# Side-chain recognition between a minibinder and a Weissella ABM domain-containing protein

The target was an ABM domain-containing protein from Weissella.

Target sequence: MPEYLHTTFGSKEVLTAIRNQHLNQHLLLTVDDADPYRYQLIEKTSDSDSVFTTPTSYEILSEQGETAELRGWLNFHFITVPEQGRANFIRRWNAFQERDFTGVAGFISSYLLQRVDEPQQLAVLTTWTMKDFWLVWQADNQSPLKDYQTEGNRYGLRDAQYSFVAFAKQDLK

Starting minibinder sequence: SLNEELNAEEIKEIIRRLARQKGYTEDEVEAIAAIYDQAAGPKRTFKKRFVKMIFDHVMDEYEELKADQ

This is the structural model for those sequences.
């Protein structure tokens, strides 16, 4: 059964209101590490239809780790892979994902994502208890993404990092 | 030793002790421990040497949450 990540962006106030209207949907509120005014609300679900009005939606092509609930510090890498090379990229990432996170301190989960409306646009998402564990891991490891770092950035490789926003005490009961 | 693996309850007890040492109230201490649960979940273990780094992160998150209230 296919699963999806649906995301939407906005202000803290707007996205908090949406989360509060859908508390049974396990929505994760996050803030951009590079922009404290940019929030992202994320839904992981088997439903191809999002609770968001204007979502950015991904199909989850593969996953590893603790994937029942999305949590933690989020590290996205976005990449545009033409159809011709796409199956090879997916195969290489899946092999790496299955092998290279075993026993890694602080690692929570990994997802390979494909935009529903633009299938050439892929993303890899890894989630961590906190960023510091990812910093340690990345210093000693290289992913298949290294082979896609080209002069002129032919594959459009970019990253984005989001920190979860903790719930208030009354919401943690 | 610092290589000892600690479960979530053991880690939260250390977090509570450190928060009390900084003068937080018991209500605040429990809110701080609850942030650890959000970040890590109930089944995650960590080696003891990571607990101070984890505590510092959880305290930063608590202060941000408090500032939003």
């Amino acid at each position: 059964m296919p699963e999806y990540l649906h995301t939407t962006f906005g202000s803290k106030e707007v996205l908090t209101a949406i989360r509060n209207q859908h508390l049974n949907q396990h929505l994760l509120l996050t803030v951009d590490d590079a922009d404290p005014y940019r929030y992202q609300l994320i839904e992981k679900t088997s439903d191809s239809d999002s609770v968001f009005t204007t979502p950015t939606s991904y199909e989850i092509l593969s996953e590893q780790g603790e994937t029942a609930e999305l949590r933690g510090w989020l590290n996205f890498h976005f990449i545009t892979v033409p159809e011709q090379g796409r199956a090879n990229f997916i195969r290489r990432w899946n092999a790496f994902q299955e092998r290279d996170f075993t026993g890694v301190a602080g690692f929570i989960s990994s997802y390979l994502l494909q935009r529903v409306d633009e299938p050439q646009q892929l993303a890899v998402l890894t989630t961590w208890t906190m960023k510091d564990f990812w910093l340690v891991w990345q210093a000693d490891n290289q992913s298949p993404l290294k082979d896609y770092q080209t002069e002129g950035n032919r594959y459009g490789l970019r990253d984005a990092q989001y920190s979860f926003v903790a719930f208030a005490k009354q919401d943690l009961k | 030793s610092l290589n000892e693996e600690l479960n979530a309850e053991e880690i939260k007890e250390i977090i509570r002790r450190l928060a009390r040492q900084k003068g937080y109230t018991e209500d605040e201490v429990e809110a701080i421990a609850a942030i650890y649960d959000q970040a890590a979940g109930p089944k995650r273990t960590f080696k003891k040497r990571f607990v101070k780094m984890i505590f510092d992160h959880v305290m930063d998150e608590y202060e941000e949450l408090k500032a939003d209230q």

All structures and binding outcomes described here were computed, and none was measured.

## The binder's central loop and helix 3

Each design was built on, and compared with, the best so far, called the template. The first carried A40T+R44Q. Binder Ala40 had grazed target Arg71 and Thr129, while the loop's Arg44 had formed a salt bridge with target Glu66, hydrogen-bonded to the Phe107 backbone and rested on Ile108. The pair was predicted to diminish binding greatly. Thr40 engaged Arg71 and Thr129, but Gln44 made no lasting contact, and binder Asp37 and Gln38 lost their hydrogen bonds to the target. Either change could have unseated helix 2.

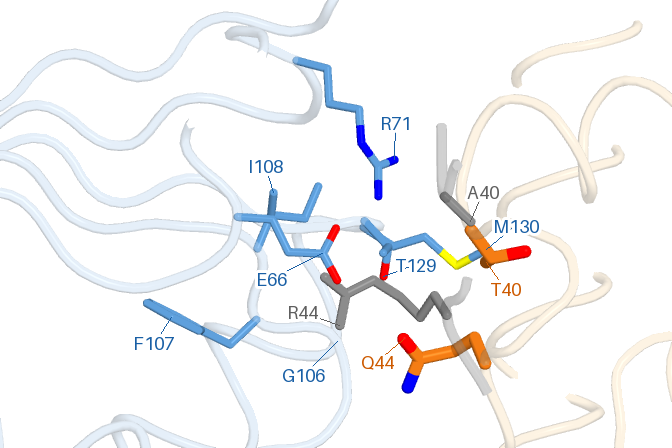
A40T+R44Q, with old side chains gray, new ones orange, and target residues including Glu66, Arg71 and Thr129 blue. Here and below, any dashes link polar atoms that lie close in one sampled model; some don't hold up in repeat predictions, and the text doesn't count them.

M53W replaced a helix 3 methionine that lay against target Met130, Asp132 and Phe133. Predicted binding diminished sharply. The complex could not be modelled reliably, perhaps because a rigid indole was too bulky for a space occupied by a flexible chain.

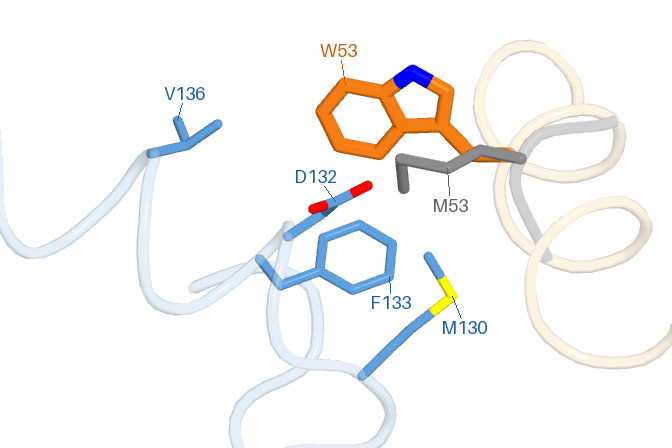
M53W beside target Met130, Asp132, Phe133 and Val136.

H57N+E61D altered two helix 3 residues: His57, which leaned on target Met130, and Glu61, which only brushed target Phe164. This design was predicted to boost binding and became the template. Both smaller side chains kept those contacts, while binder Met53 lost touch with Met130, so the contacts did not explain the gain.

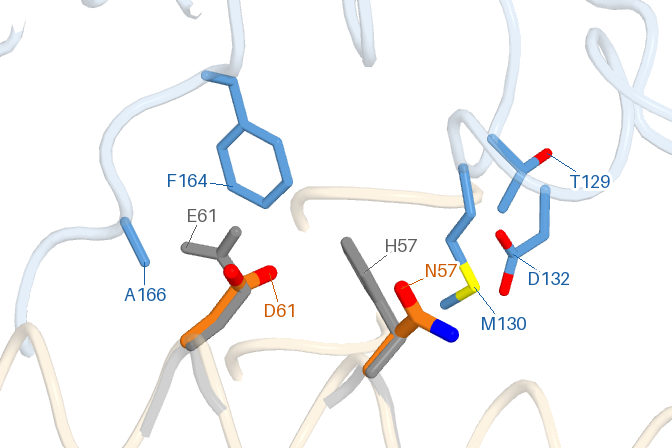
H57N+E61D with target residues including Met130, Asp132 and Phe164.

In F50Q, an amide replaced the helix 3 ring that sat against target Ala105 and Phe133. The change was predicted to diminish binding severely. No dependable bound arrangement emerged, suggesting that this nonpolar patch needed a hydrophobic partner.

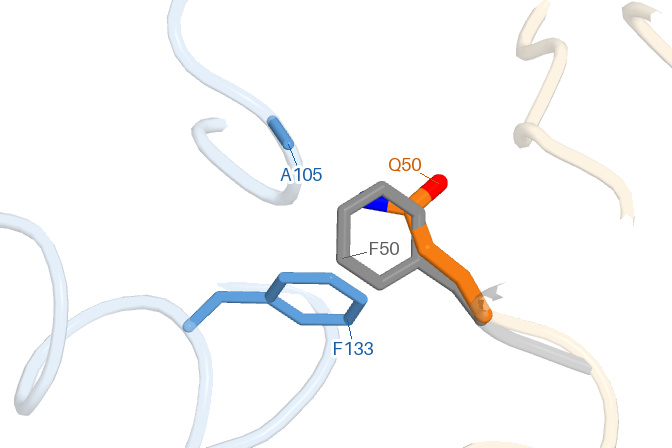
F50Q laid onto the earlier design's pose, near target Ala105 and Phe133.

R44L+N57Y exchanged the arginine contacting target Glu66, Phe107 and Ile108, along with the asparagine resting on target Met130. Together they greatly diminished modelled binding. The binder sat differently, with Tyr57 against target Phe133 and Leu44 lacking a stable partner. The larger ring may have encouraged the shift, although this design did not separate the changes.

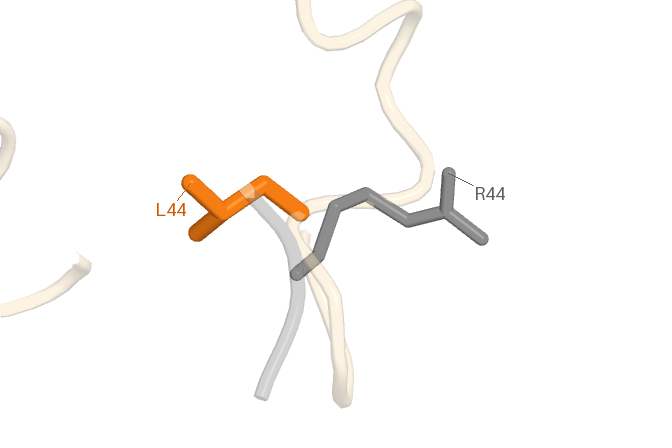
R44L with the old binder laid onto the new pose and no target residue near enough to draw.

## Helix 2 and the target's C-terminal segment

Q38M changed a helix 2 glutamine that lay across target Phe164, Ala166 and Phe167 and hydrogen-bonded to the Phe167 backbone. Predicted binding was about the same, and the template stood. Methionine lost that bond but preserved the packing and the hydrogen bond from its own backbone to target Arg71. Covering this surface apparently mattered more than having an amide.

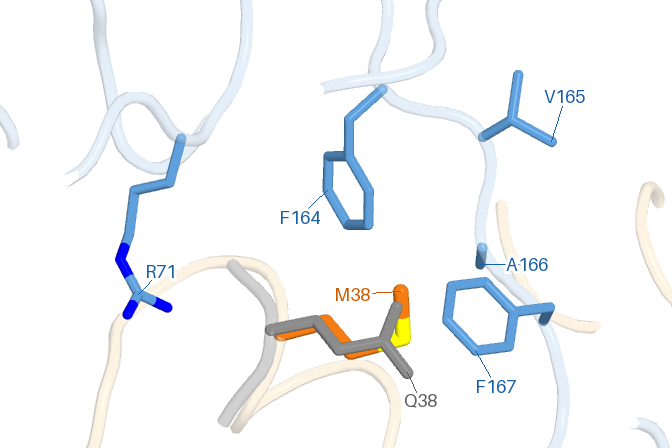
Q38M among target Arg71, Phe164, Val165, Ala166 and Phe167.

A34D+N57H put an acid in place of helix 2's Ala34, which had no persistent target contact, and restored histidine where Asn57 met target Met130. The combination was predicted to boost binding, and both changes were carried forward. Asp34 formed a salt bridge with target Lys169 and packed against it, while His57 stayed on Met130. The new charge pair was a plausible contributor, but its effect was not isolated.

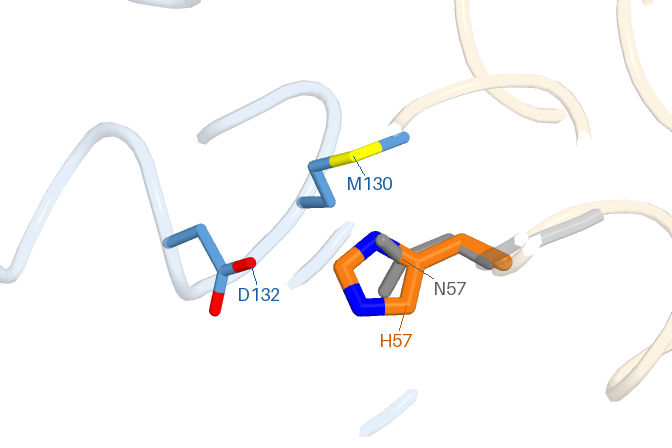
N57H next to target Met130 and Asp132.

## Around the target's Phe133 and the Gly106 loop

F50L returned to the binder ring touching target Ala105 and Phe133. Computed binding hardly moved, so the template kept phenylalanine. Leucine only skimmed Phe133, yet was tolerated where glutamine had not been, which suggested that nonpolar character counted for more than aromaticity.

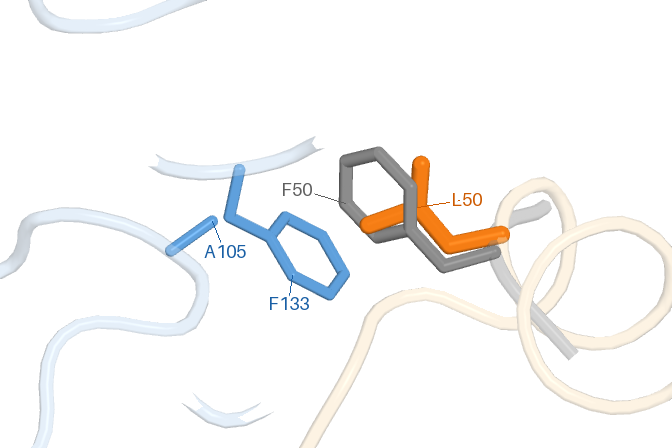
F50L facing target Ala105 and Phe133.

With R44Y, a phenol replaced the loop arginine that reached target Glu66, Phe107 and Ile108. Binding was predicted to diminish greatly. Tyrosine gave up the salt bridge, but hydrogen-bonded to the backbone of target Gly106 and Phe107 and lay against both, as well as Ile108 and Thr129. These contacts did not explain the loss, though accommodating a rigid ring may have carried a cost.

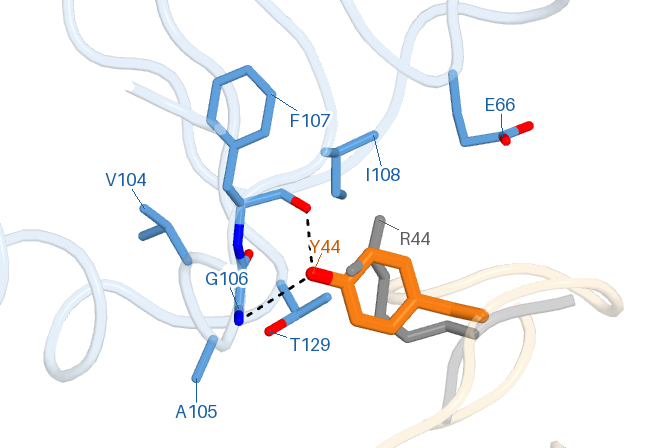
R44Y with target residues including Glu66, Gly106, Phe107 and Ile108.

F46Y added a hydroxyl to the loop phenylalanine nestled against target Gly106, Thr129 and Phe133. This diminished predicted binding. Tyr46 gained a hydrogen bond to Thr129 but left Gly106, and binder Phe50 came away from target Ala105. Making room for the hydroxyl probably disturbed the neighbouring packing.

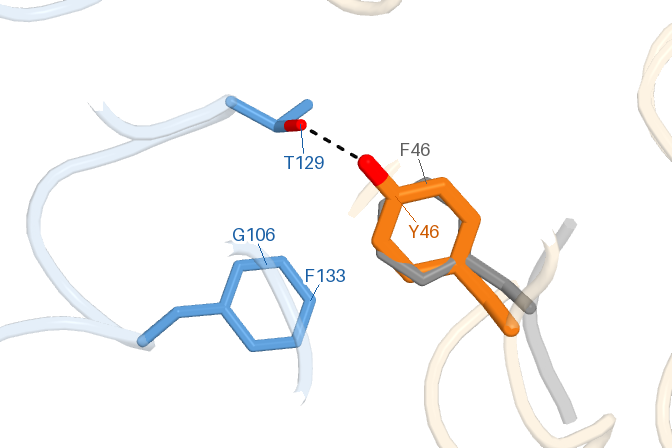
F46Y against target Gly106, Thr129 and Phe133.

## Along helix 3 and the loop before it

Near the end of helix 3, L65H replaced a leucine that contacted target Phe167 and Ala168. The design was predicted to leave binding essentially unchanged and was not kept. His65 found no steady partner, and binder Ile35 and Asp37 lost their respective contacts with target Ala166 and Arg71. A new hydrogen bond between binder His57 and target Asp132 may have compensated.

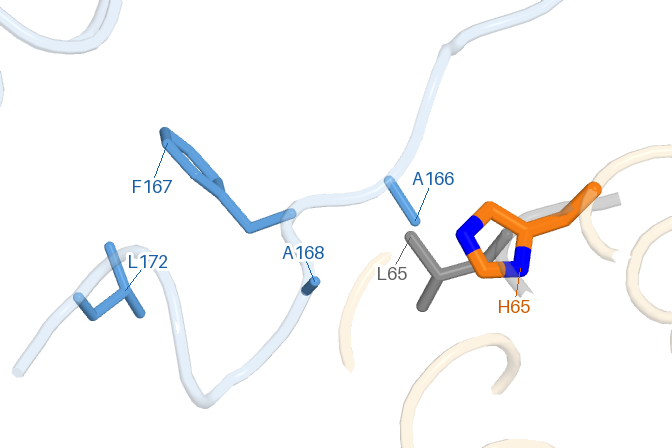
L65H near target Ala166, Phe167, Ala168 and Leu172.

M53L put a branched chain where methionine touched target Met130, Asp132 and Phe133. Modelled binding held about level, leaving the template as it was. Leucine retained Met130 and Asp132 but no longer reached Phe133. Taken with the tryptophan result, this pointed to a site suited to medium-sized hydrophobic residues.

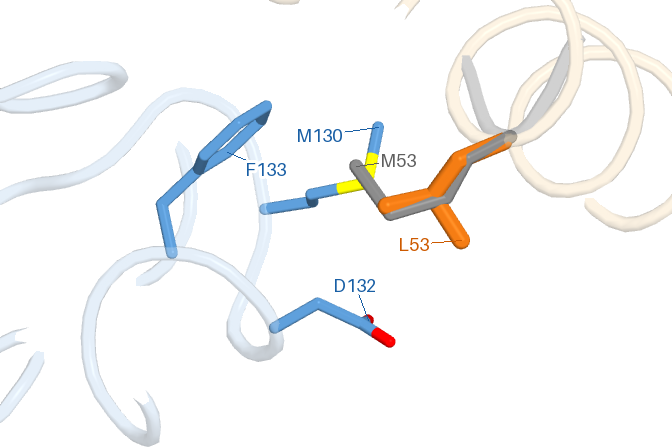
M53L beside target Met130, Asp132 and Phe133.

F46V+D61N shrank the loop residue lying on target Gly106, Thr129 and Phe133, and neutralized an aspartate that scarcely reached target Phe164. The pair was predicted to diminish binding steeply. The binder could not be placed with confidence. Losing the well-packed ring seemed the likelier cause, but neither change was tried alone.

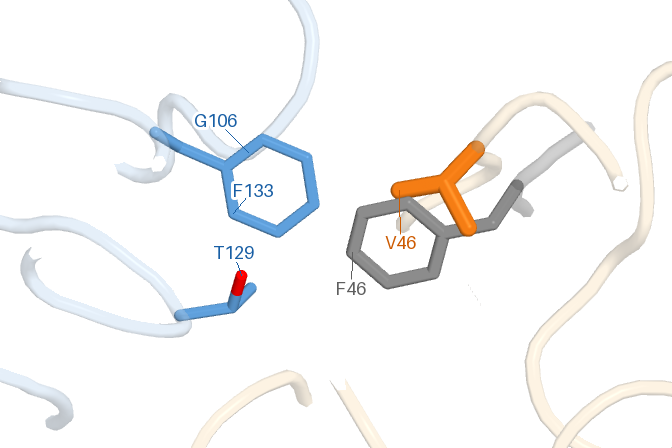
F46V with target Gly106, Thr129 and Phe133.

## The turn out of helix 2

In A40G+H57L, the binder's alanine had lightly touched target Glu66, Arg71 and Thr129, and its histidine had rested on target Met130. Predicted binding was greatly diminished, and the bound structure was uncertain. Glycine might have loosened the end of helix 2, or leucine might have suited the surface near target Asp132 poorly.

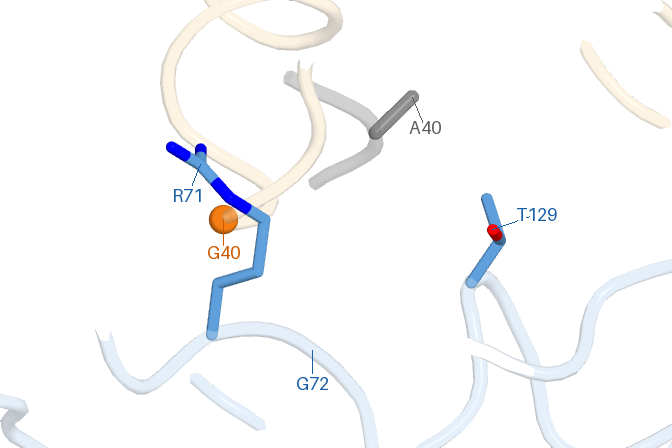
A40G laid onto the earlier design's pose, near target Arg71, Gly72 and Thr129.

G41Q gave a side chain to a loop glycine in faint contact with target Arg71. It was predicted to diminish binding by a wide margin. Gln41 settled on target Glu66 and Ile108, and binder Ala40 gained a backbone hydrogen bond to Arg71, while binder Arg44 lost Ile108. Glutamine may have crowded the loop or strained a turn that glycine adopted easily.

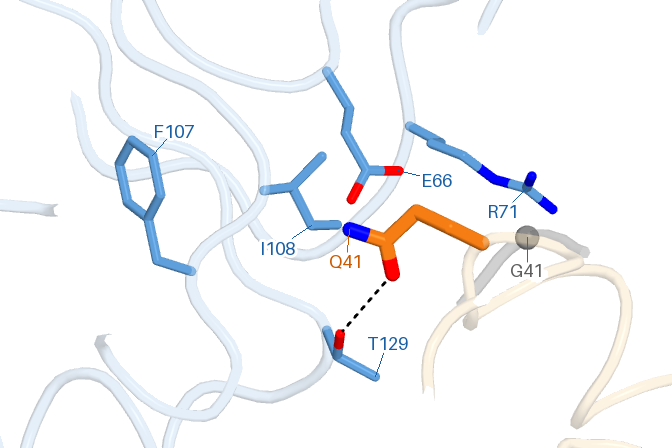
G41Q among target Glu66, Arg71, Phe107, Ile108 and Thr129.

R44L, now on its own, replaced the arginine that paired with target Glu66, bonded to the Phe107 backbone and lay on Ile108. The change was predicted to boost binding and entered the template. Leucine made only glancing contact with those residues and target Thr129, while binder Lys43 came to rest on Glu66. The salt bridge was thus dispensable here, and a compact nonpolar chain may have cost less to remove from water. The earlier R44L+N57Y result probably reflected Tyr57 or the different template.

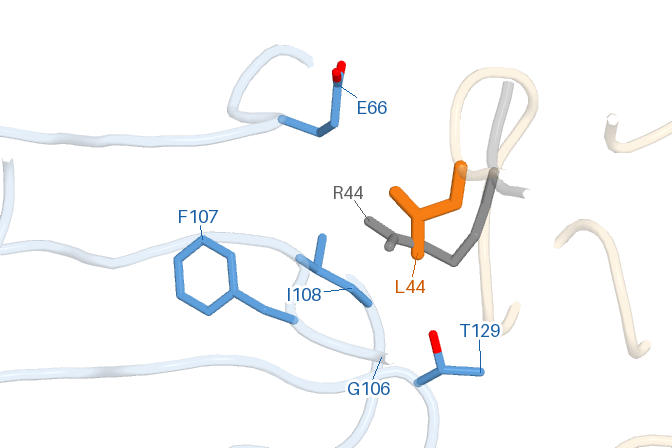
R44L near target Glu66, Gly106, Phe107, Ile108 and Thr129.

## The target's strand at Phe164

D61K reversed the charge of a helix 3 aspartate that had no sustained target contact in this template. It boosted predicted binding and was kept. Lys61 lay along target Phe164 and hydrogen-bonded to its backbone, while binder Ala40 and Leu44 settled against target Thr129 and Ile108, respectively. Lysine's long chain probably supplied both a packing surface and the reach to bring its amine to the backbone carbonyl.

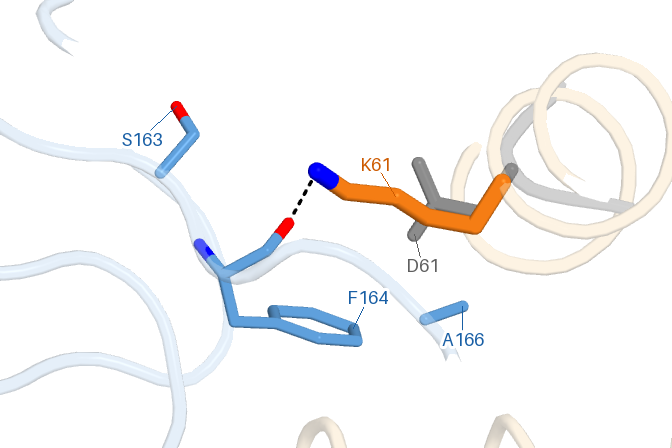
D61K beside target Ser163, Phe164 and Ala166.

## The whole interface

The best design overall carried A34D+R44L+E61K relative to the start, a combination predicted to boost binding greatly.

Final sequence: SLNEELNAEEIKEIIRRLARQKGYTEDEVEAIADIYDQAAGPKLTFKKRFVKMIFDHVMDKYEELKADQ

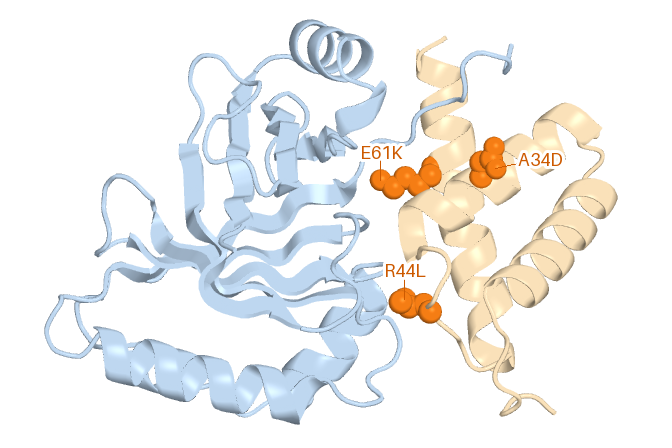
The final complex, with the target pale blue, the binder pale orange and side chains that differ from the start as orange spheres.

The predictions favored hydrophobic cover around target Phe133. On the binder, this meant phenylalanine at 46, phenylalanine or leucine at 50, and methionine or leucine at 53, alongside the unvaried Ile54. Against the target's C-terminal segment, they favored glutamine or methionine at binder position 38 and lysine at 61, with Ile35, Ala39 and the replaceable Leu65 adding packing. Binder Asp34 and Asp68 formed salt bridges with target Lys169 and Lys12, although neither was tested alone. In the binder's loop, glycine at 41 and leucine at 44 fared best.

The models disfavored glutamine at binder positions 41 or 50, tyrosine at 44 or 46, and tryptophan at 53. Designs that replaced Ala40, or put tyrosine or leucine at 57, also fared poorly, though always with a second change present. Side chains that fitted the existing packing were generally favored over larger ones that offered new contacts while disturbing it.